# A Nanobody on NAD(P)H-Hydrate Epimerase: Reading an Interface Through Mutations

The target is NAD(P)H-hydrate epimerase from an Oscillospiraceae bacterium, an enzyme that interconverts the two epimers of hydrated NAD(P)H. The sequence used may be a single domain of it. The binder is a nanobody of 120 residues, numbered here straight along its chain rather than by an antibody scheme.

Everything below, structures and binding outcomes alike, was computed with a model; nothing was measured.

Target sequence: MKLASAAQMKELDRQAIEERGIPSIELMERAASGIAETVAGLLPRRSGKCRTAVLCGAGNNGGDGIAAARLLHLRGIRVRAFLAGSYEKLTPDALEMTRRLSECGVELEPFDPDSADQRAWVLGADVCVDALFGVGLSRDIAPESPYAPAVDWMNESRGTVVAADIASGVAADSGRVLGRAVRADRTVTFSLA

Starting design: QVQLQESGGGLVQAGGSLRLSCAASGSISRIVRNDWDRQAPGKQRELVATIYLDGSAKYADSVKGRFTISRDNAKNTVYLQMNSLKPEDTAVYYCNAMDSVNGYDFEEYWGQGTQVTVSS

Predicted structure:
């Protein structure tokens, strides 16, 4: 399977929306379903004591993660979802998925790098989902940014790390590490072809 | 506290059908998953069918195409329709419910079981 460049992926999404009439929120639901199926496949069928953590950015890669958290919860899988970024910067689709998550009883928690509680959850999770950034990341992750601890926690976690789209901190076009990168054990990519 | 009561078991000839019911009562919050398990004498417990809140279902290979799990949310009842029954389907059938207590935790409940006996 050929991996598409960042520009190619944006064009495929545009084509799906404009030419094929697929609403953008439906593409996000499909991406989220792929993530949720991958996570569920890594857990035993009786996973009621297992923990999952979803680290989300405010963009649509984060929206995929937010939607996946809902789908995991609806399968009886314990999940906490953390927003590394500001609520005000959520894209329209990510905001809608936040609303749907809240409707099922799970809140999108602001990521707090100083929270011992959040750290214990992420480090102890059986599966972490990296939904910080996707193919659109173009700048290095600075050590002082709120994303740096999120990347570090997933790399320190004892669980399996599943990247949504591409491991955060890896440039989609080159594979180059952008300051810091998540070391993903699995990657779930969205493809229309 | 949630209490589960199975019903619909009994004796049936091979090739016949039975419909098991599992009614949930008590302090139900939101049941996100139901399972049917079975245990034949001297065998380990087997997960037979699962239904999730979104309506999707999964089955053990041994029952695919013959058994159907379904759910009536208004009655808090889950069903197992068992068609084309075989003697090897003879077992005690147990229902399970996973109730969402809050956004992060689930409580798991089991019924006491109902006997299904399939004669040749």
């Amino acid at each position: 399977m050929k991996l598409a460049s960042a520009a190619q992926m944006k064009e495929l999404d545009r084509q799906a929306i404009e030419e094929r009439g697929i609403p953008s929120i439906e593409l996000m639901e499909r991406a989220a379903s792929g993530i949720a199926e991958t996570v569920a496949g890594l857990l035993p069928r009786r996973s009621g004591k297992c923990r999952t953590a979803v680290l989300c950015g405010a963009g649509n890669n984060g929206g995929d993660g937010i939607a996946a958290a809902r789908l995991l919860h609806l399968r009886g899988i314990r999940v906490r979802a953390f927003l590394a970024g500001s609520y005000e910067k959520l894209t329209p689709d990510a905001l809608e998925m936040t609303r749907r998550l809240s409707e099922c009883g799970v809140e999108l928690e602001p990521f707090d790098p100083d929270s011992a509680d959040q750290r214990a959850w992420v480090l102890g999770a059986d599966v972490c989902v990296d939904a910080l950034f996707g193919v659109g990341l173009s700048r290095d992750i600075a050590p002082e940014s709120p994303y740096a601890p999120a990347v570090d926690w997933m790399n320190e976690s004892r669980g399996t790390v599943v990247a949504a789209d591409i491991a955060s901190g890896v440039a989609a076009d080159s594979g180059r590490v952008l300051g810091r990168a998540v070391r993903a054990d699995r990657t779930v990519t969205f493809s229309l072809a | 506290q949630v209490q589960l009561q199975e019903s619909g078991g009994g004796l049936v000839q091979a090739g016949g059908s039975l419909r098991l019911s599992c009614a949930a009562s008590g302090s139900i919050s939101r049941i996100v998953r139901n399972d049917w398990d079975r245990q034949a004498p001297g065998k380990q417990r087997e997960l037979v069918a699962t239904i999730y809140l979104d309506g999707s279902a999964k089955y053990a290979d041994s029952v695919k195409g013959r058994f159907t799990i379904s759910r009536d949310n208004a009655k808090n009842t889950v069903y197992l329709q068992m068609n084309s029954l075989k003697p090897e389907d003879t077992a005690v059938y147990y229902c399970n419910a996973m109730d969402s207590v809050n956004g992060y935790d689930f409580e798991e409940y089991w019924g006491q079981g109902t006997q299904v006996t399939v004669s040749s």

The starting design sat on a patch of the target rich in positive charge: R45, R46, K49, R75, R78 and R80 all lie in or near it, with H73, L74 and G76 offering less charged surface between them. The binder met this patch with several acids. In CDR1, D35 formed a salt bridge with the target's R46, and the framework residue D37 did the same. In CDR3, D105 paired with R78.

Around these charges were other contacts. F106 in CDR3 lay across H73, G76, I77 and R78, while Y104 packed against R80 and M98 against G76. In CDR2, Y52 packed on R75 and T50 hydrogen-bonded to R45. Framework residues L47 and W110 covered R45 and R46. At one edge, R30 in CDR1 reached the backbone of E103 and C104, and R33 reached the backbone of R45.

Each design below was made from the best design so far and compared with it.

## 1. L53I and F106S

The first design carried two mutations. L53, in CDR2, made only a slight contact with the target's L74. F106, in CDR3, packed on H73, G76, I77 and R78.

With L53I and F106S, the binder was predicted to hold the target far less firmly, so the starting design remained the best. The model settled on no reliable placement for either new side chain. Serine is small and polar and cannot cover what phenylalanine covered, which may explain the loss, but the pair was not separated here.

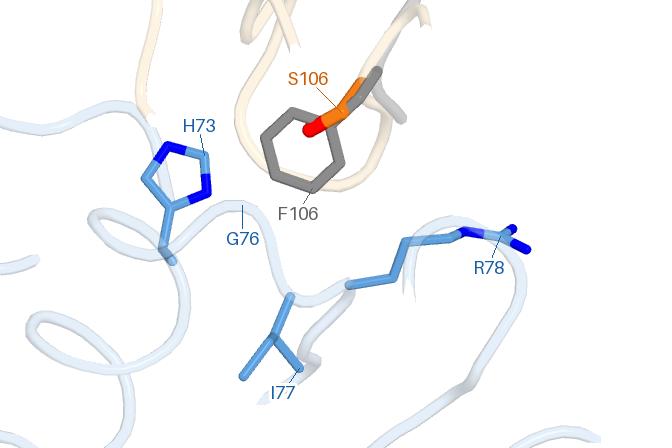
Close-up of F106S, with the old side chain in gray, the new one in orange and the target's H73, G76, I77 and R78 in blue. In every panel, a dashed line is a polar contact in that particular model; some don't hold up in repeat predictions, and the text doesn't count them.

## 2. R30K

R30, in CDR1, hydrogen-bonded to the backbone of the target's E103 and C104 and packed on C104. This mutation kept the positive charge but changed the group carrying it.

The outcome for R30K was a binder predicted to be looser than the best design so far, and R30 was kept. K30 made only glancing contact with E103 and C104, although M98 now also packed on G48. Charge alone was apparently not enough: arginine can form more hydrogen bonds than lysine, and that likely mattered here.

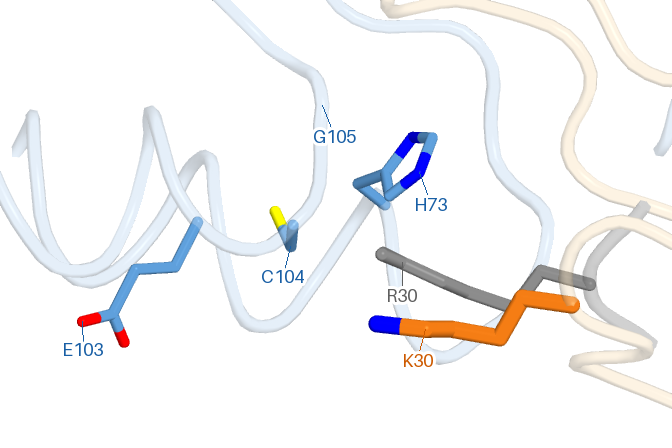
Close-up of R30K, with the target's H73, E103, C104 and G105.

## 3. F106I and E108S

F106 was changed again, this time to a branched aliphatic residue. Alongside it came E108S, also in CDR3, where the glutamate had lain near the target's R46 with little real contact.

F106I with E108S: a much worse binder, by prediction. Neither mutation was carried forward, and neither new side chain had a dependable modelled position. Isoleucine is greasy but lacks the flat ring of phenylalanine, and serine removes a negative charge near an arginine. Either change could have hurt, and this design cannot say which did.

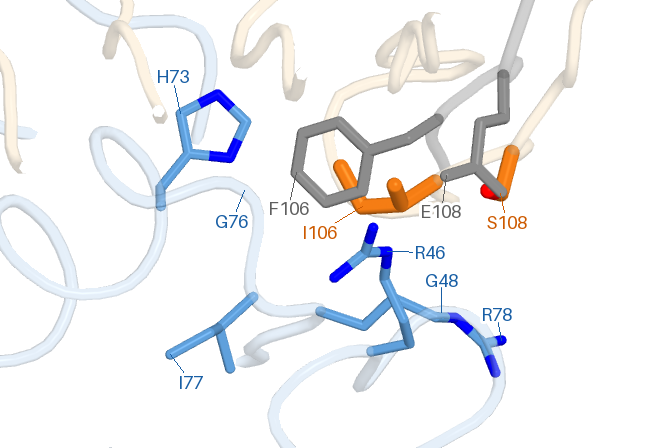
Close-up of F106I and E108S, with the target's R46, G48, H73, G76, I77 and R78.

## 4. D35N

D35, in CDR1, formed a salt bridge with the target's R46. Asparagine is nearly the same size but carries no charge, so this mutation was a clean test of the charge.

With D35N, the binder was predicted to hold the target less firmly, and the aspartate stayed. The model gave no trustworthy contact for N35. The simplest inference is that the lost negative charge mattered, since a neutral residue cannot form a salt bridge with arginine.

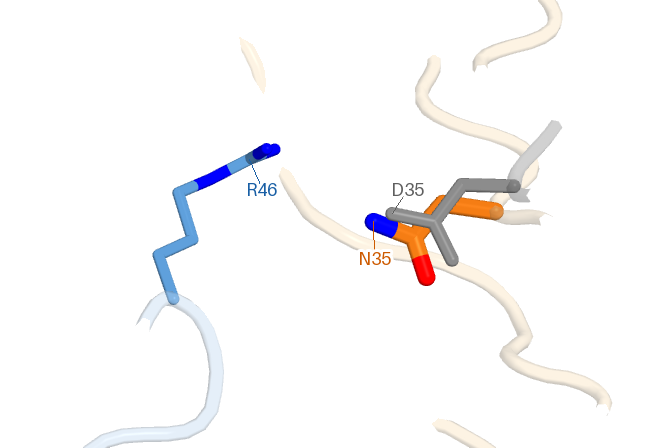
Close-up of D35N, with the target's R46.

## 5. V32M and Y104Q

V32, in CDR1, lightly touched H73, L74 and G76 of the target. Y104, in CDR3, packed on R80. Here the first became a longer, flexible hydrophobic residue and the second lost its aromatic ring.

For V32M with Y104Q, the outcome was a binder predicted to be far looser than the best design so far, which therefore stood unchanged. Neither replacement was placed with confidence. Glutamine cannot offer an arginine the aromatic face that tyrosine does, which is one plausible cause; the share due to V32M remains unknown.

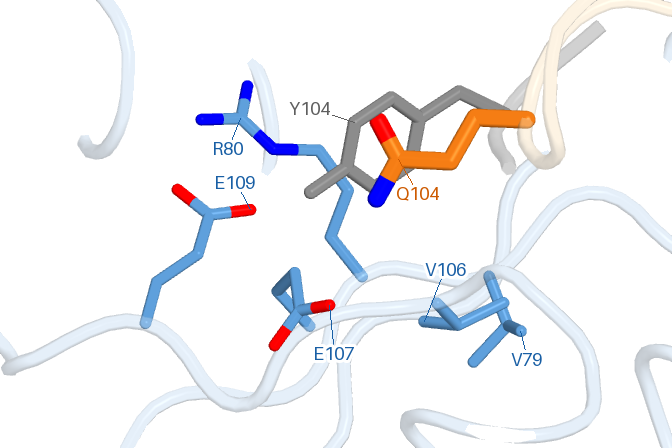
Close-up of Y104Q, with the target's V79, R80, V106, E107 and E109.

## 6. M98I

M98, in CDR3, packed on the target's G76. Isoleucine keeps the hydrophobic character but is shorter and branched.

M98I: no real change in predicted binding. The mutation was not carried forward. I98 had no lasting contact with the target, yet the prediction hardly moved, which suggests that the methionine's packing on G76 had been contributing little.

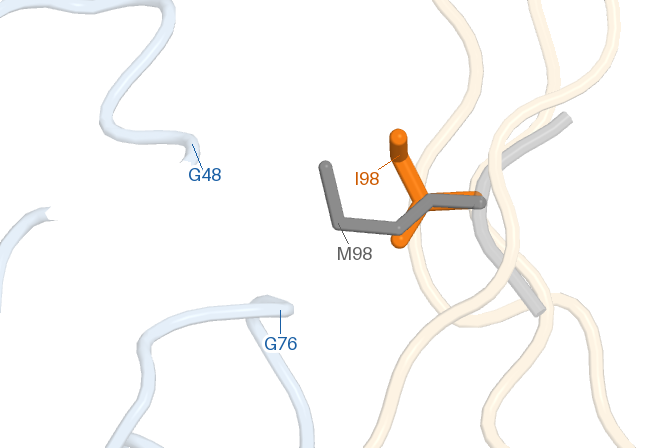
Close-up of M98I, with the target's G48 and G76.

## 7. R30S and F106M

This design changed two residues already met. R30 held the backbone of E103 and C104, and F106 packed on H73, G76, I77 and R78. Serine is too short to reach as arginine does, while methionine is hydrophobic but not aromatic.

With R30S and F106M, the binder was predicted to hold the target far less firmly, and both original residues were retained. The model could not place either new side chain reliably. Loss of arginine's reach and loss of the ring are both reasonable suspects, but the two effects are entangled.

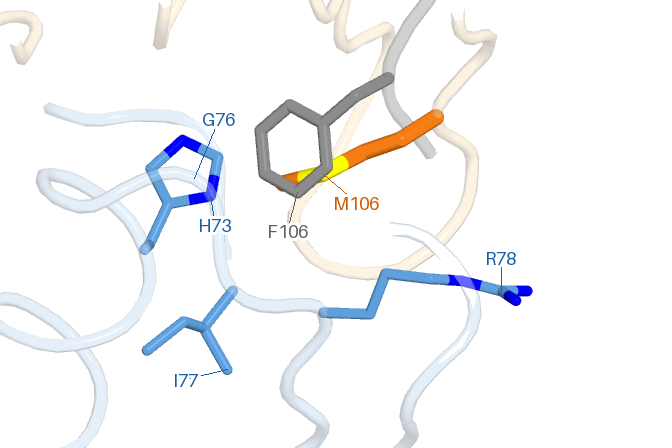
Close-up of F106M, with the target's H73, G76, I77 and R78.

## 8. R33T and E108D

R33, in CDR1, hydrogen-bonded to the backbone of the target's R45, even though its positive charge lay close to those of R45 and R46. E108, near R46, was shortened to aspartate, keeping its charge.

The outcome for R33T with E108D was a binder predicted to be much looser than the best design so far, so neither mutation was kept. No firm contact was modelled for T33 or D108. Threonine removes an unfavorable charge but is also much shorter, so the lost hydrogen bond may have outweighed the relief. E108D could have contributed too.

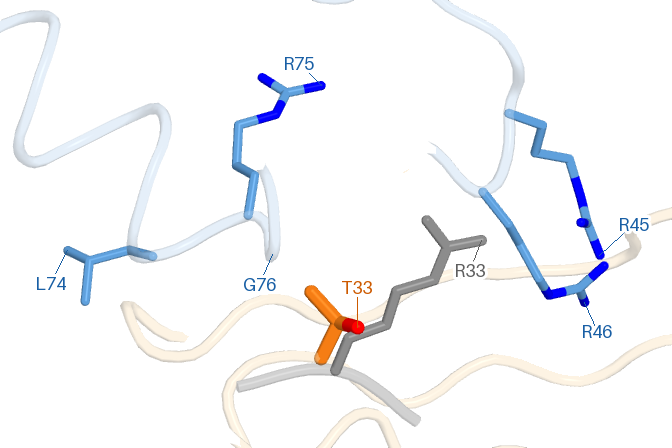
Close-up of R33T, with the target's R45, R46, L74, R75 and G76.

## 9. F106Y

F106 was now changed alone, and as gently as an aromatic swap allows: tyrosine is phenylalanine plus one hydroxyl. The original ring packed on H73, G76, I77 and R78.

F106Y: a much worse binder, by prediction. Phenylalanine stayed, and the model found no settled pose for Y106. Since the ring itself was preserved, the added polar hydroxyl, or the room it needs, is the likely problem.

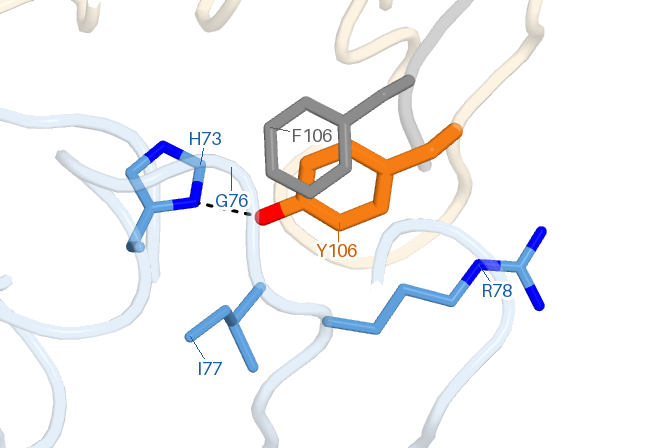
Close-up of F106Y, with the target's H73, G76, I77 and R78.

## 10. R30S and V32L

R30S returned, paired this time with V32L in CDR1. R30 made its hydrogen bonds to the backbone of E103 and C104, while V32 brushed H73, L74 and G76.

With R30S and V32L, the binder was predicted to hold the target far less firmly, and the best design so far was unchanged. Neither S30 nor L32 had a contact that could be trusted. Serine's short side chain again offers a plausible reason, but the larger leucine was not tested separately.

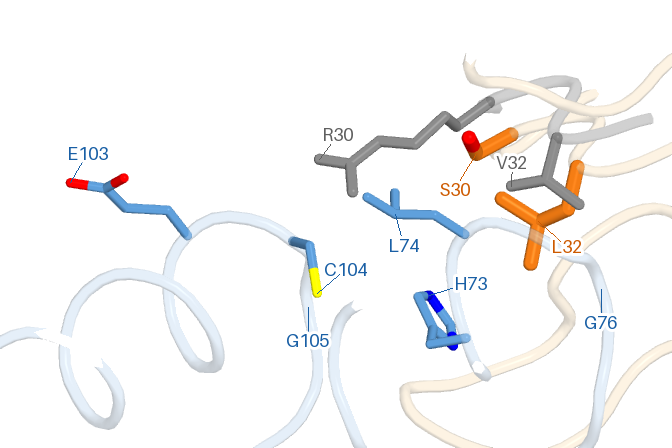
Close-up of V32L and R30S, with the target's H73, L74, G76, E103, C104 and G105.

## 11. D35S

D35, the partner of the target's R46, was changed to serine, which is both uncharged and smaller.

For D35S, the outcome was a binder predicted to be far looser than the best design so far. The aspartate was kept again. S35 had no reliable contact in the model. Like asparagine, serine cannot supply the negative charge that R46 had been paired with, which is the likeliest reason for the loss.

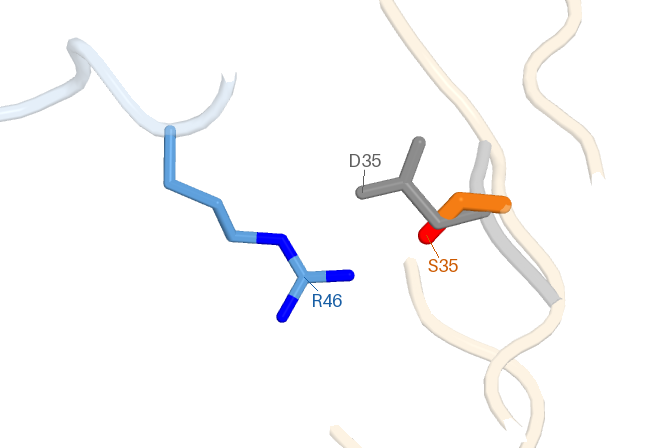
Close-up of D35S, laid onto the earlier design's pose, with the target's R46.

## 12. S100V

S100, in CDR3, made only a faint contact with the target's H73. Valine is slightly larger and hydrophobic.

S100V: a better binder, by prediction. The mutation was carried forward, making this the best design so far. V100 now packed on H73, although R30 no longer packed on C104. The added hydrophobic surface against the histidine probably helped.

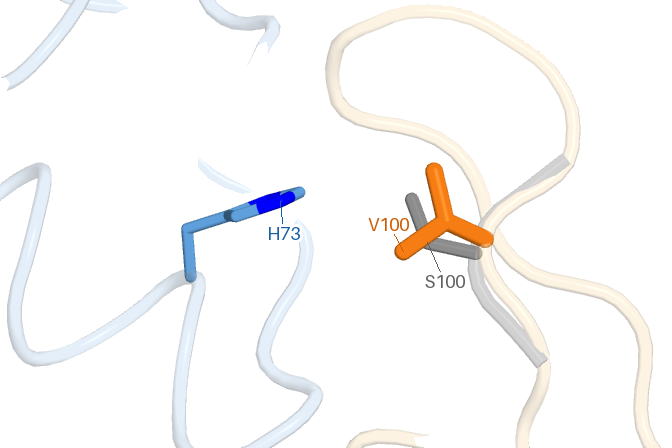
Close-up of S100V, with the target's H73.

## 13. V32K

In the new best design, V32 packed on the target's L74. This mutation put a long, positively charged side chain in its place.

With V32K, the binder was predicted to hold the target far less firmly, so valine remained. The model offered no convincing position for K32. A charged group is a poor match for leucine, and this patch is already crowded with positive charge; both probably counted against it.

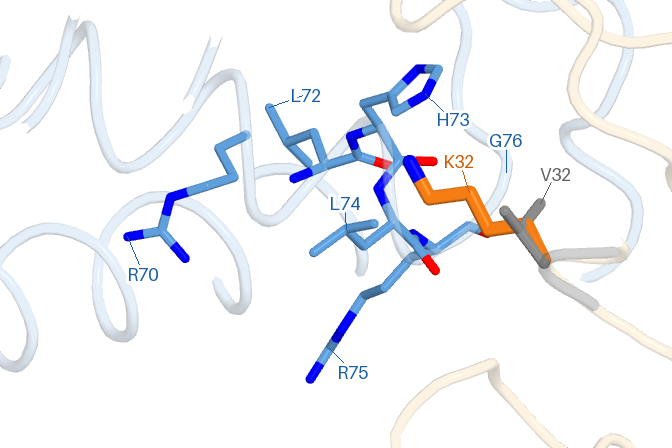
Close-up of V32K, laid onto the earlier design's pose, with the target's R70, L72, H73, L74, R75 and G76.

## 14. Y52R

Y52, in CDR2, packed on the target's R75. The mutation replaced an aromatic ring with a second arginine.

The outcome for Y52R was a binder predicted to be far looser than the best design so far, and tyrosine was retained. R52 could not be placed with confidence. Repulsion between like charges, along with the loss of the ring, is the natural inference.

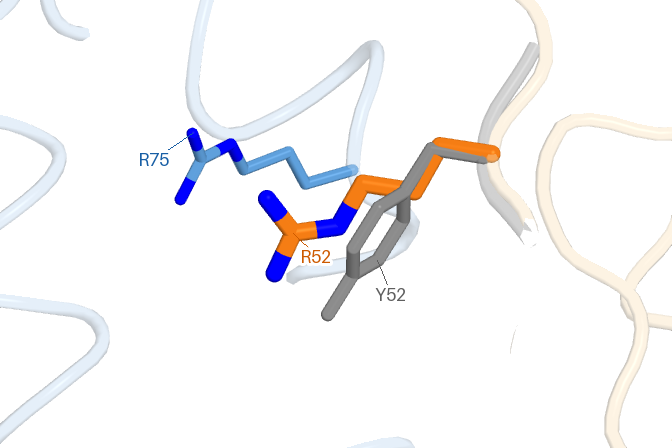
Close-up of Y52R, laid onto the earlier design's pose, with the target's R75.

## 15. M98K

By this point M98 packed on both G48 and G76 of the target. Lysine is similarly long but ends in a positive charge, on a surface that already has many.

M98K: a better binder, by prediction, and the new best design so far. K98 hydrogen-bonded to S47 and to the backbone of G76, while still packing on G76. Elsewhere, R30 packed on C104 again and D105 formed a salt bridge with K49. The new hydrogen bonds likely outweighed any cost of the added charge.

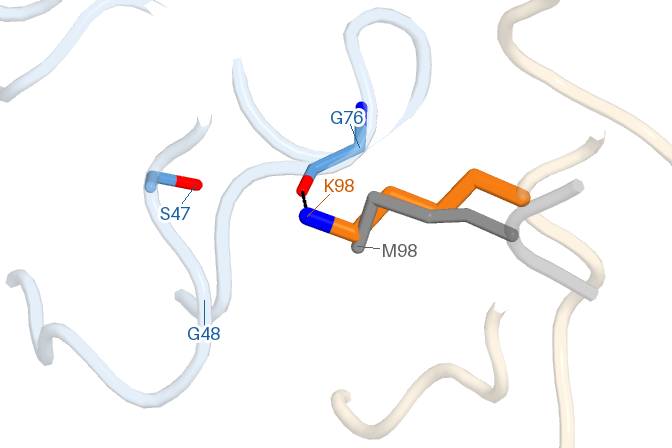
Close-up of M98K, with the target's S47, G48 and G76.

## 16. S56V

S56, in CDR2, had no lasting contact with the target. Valine tested whether a hydrophobic side chain there would find one.

With S56V, the binder was predicted to hold the target about as firmly as before, and the mutation was not carried forward. V56 also made no lasting contact, which fits the flat result.

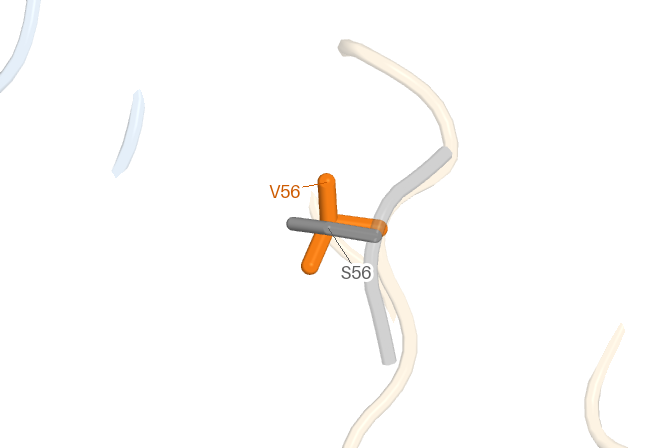
Close-up of S56V, with no target residue close enough to be drawn.

## 17. L53I and K58Y

L53I came back, now with K58Y, also in CDR2. L53 grazed the target's L74, and K58 held its positive charge close to that of R75.

For L53I with K58Y, the outcome was a binder predicted to be tighter than the best design so far, and both mutations were kept. I53 packed on L74 and Y58 on R45, though K98 lost its hydrogen bond to S47. Removing a like charge and gaining an aromatic contact may both have helped, but the two mutations were not separated.

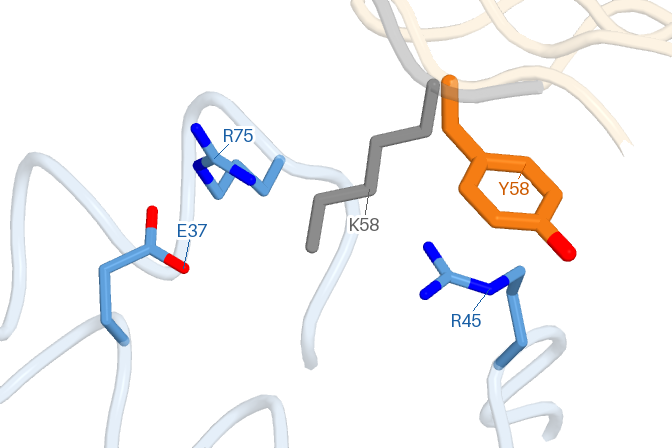
Close-up of K58Y, with the target's E37, R45 and R75.

## The final design

The last design was the best overall. It carried S100V, M98K, L53I and K58Y, and was predicted to bind far better than the starting design, with a confidently modelled interface.

Final design: QVQLQESGGGLVQAGGSLRLSCAASGSISRIVRNDWDRQAPGKQRELVATIYIDGSAYYADSVKGRFTISRDNAKNTVYLQMNSLKPEDTAVYYCNAKDVVNGYDFEEYWGQGTQVTVSS

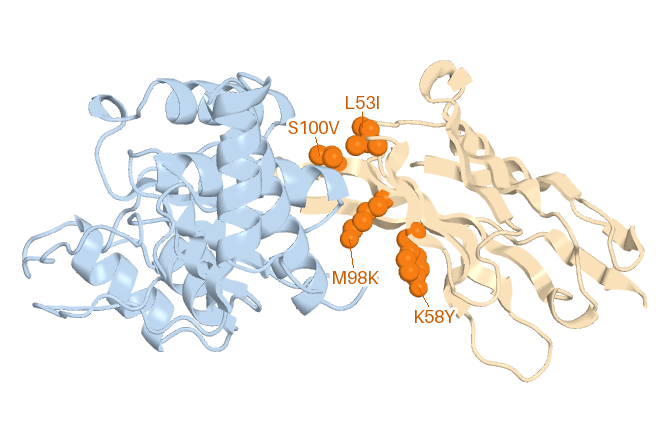
The whole final complex, with the target in pale blue, the binder in pale orange and the side chains that differ from the start as orange spheres.

## What this target wants from a binder

The predictions favor negative charge opposite the target's arginines. D35 is the best-tested case: both neutral replacements were predicted to weaken binding. D37, also paired with R46, and D105, paired with R78, look worth keeping by analogy, though neither was mutated.

They favor phenylalanine at position 106, against H73, G76, I77 and R78. Tyrosine failed there on its own; serine, isoleucine and methionine failed only in company, so their individual costs are less certain.

Positive charge in the binder needs a specific job. R30 and R33 reach the target's backbone, and K98 does too. Lysine was a poorer choice at 30, and serine there and threonine at 33 appeared only in losing pairs. Where a new positive charge replaced a packing residue, at 32 or 52, the predictions were much worse.

Small hydrophobic residues suit the area around H73 and L74: V100 was favored on its own, V32 was better than lysine, and I53 appeared in a favored pair. Aromatic residues suit the arginines, with Y52 on R75 the clearest case. Y104 on R80 and Y58 on R45 fit the same idea, but were tested only alongside other changes. Position 56, which touches nothing, offers little to gain from the one change tried.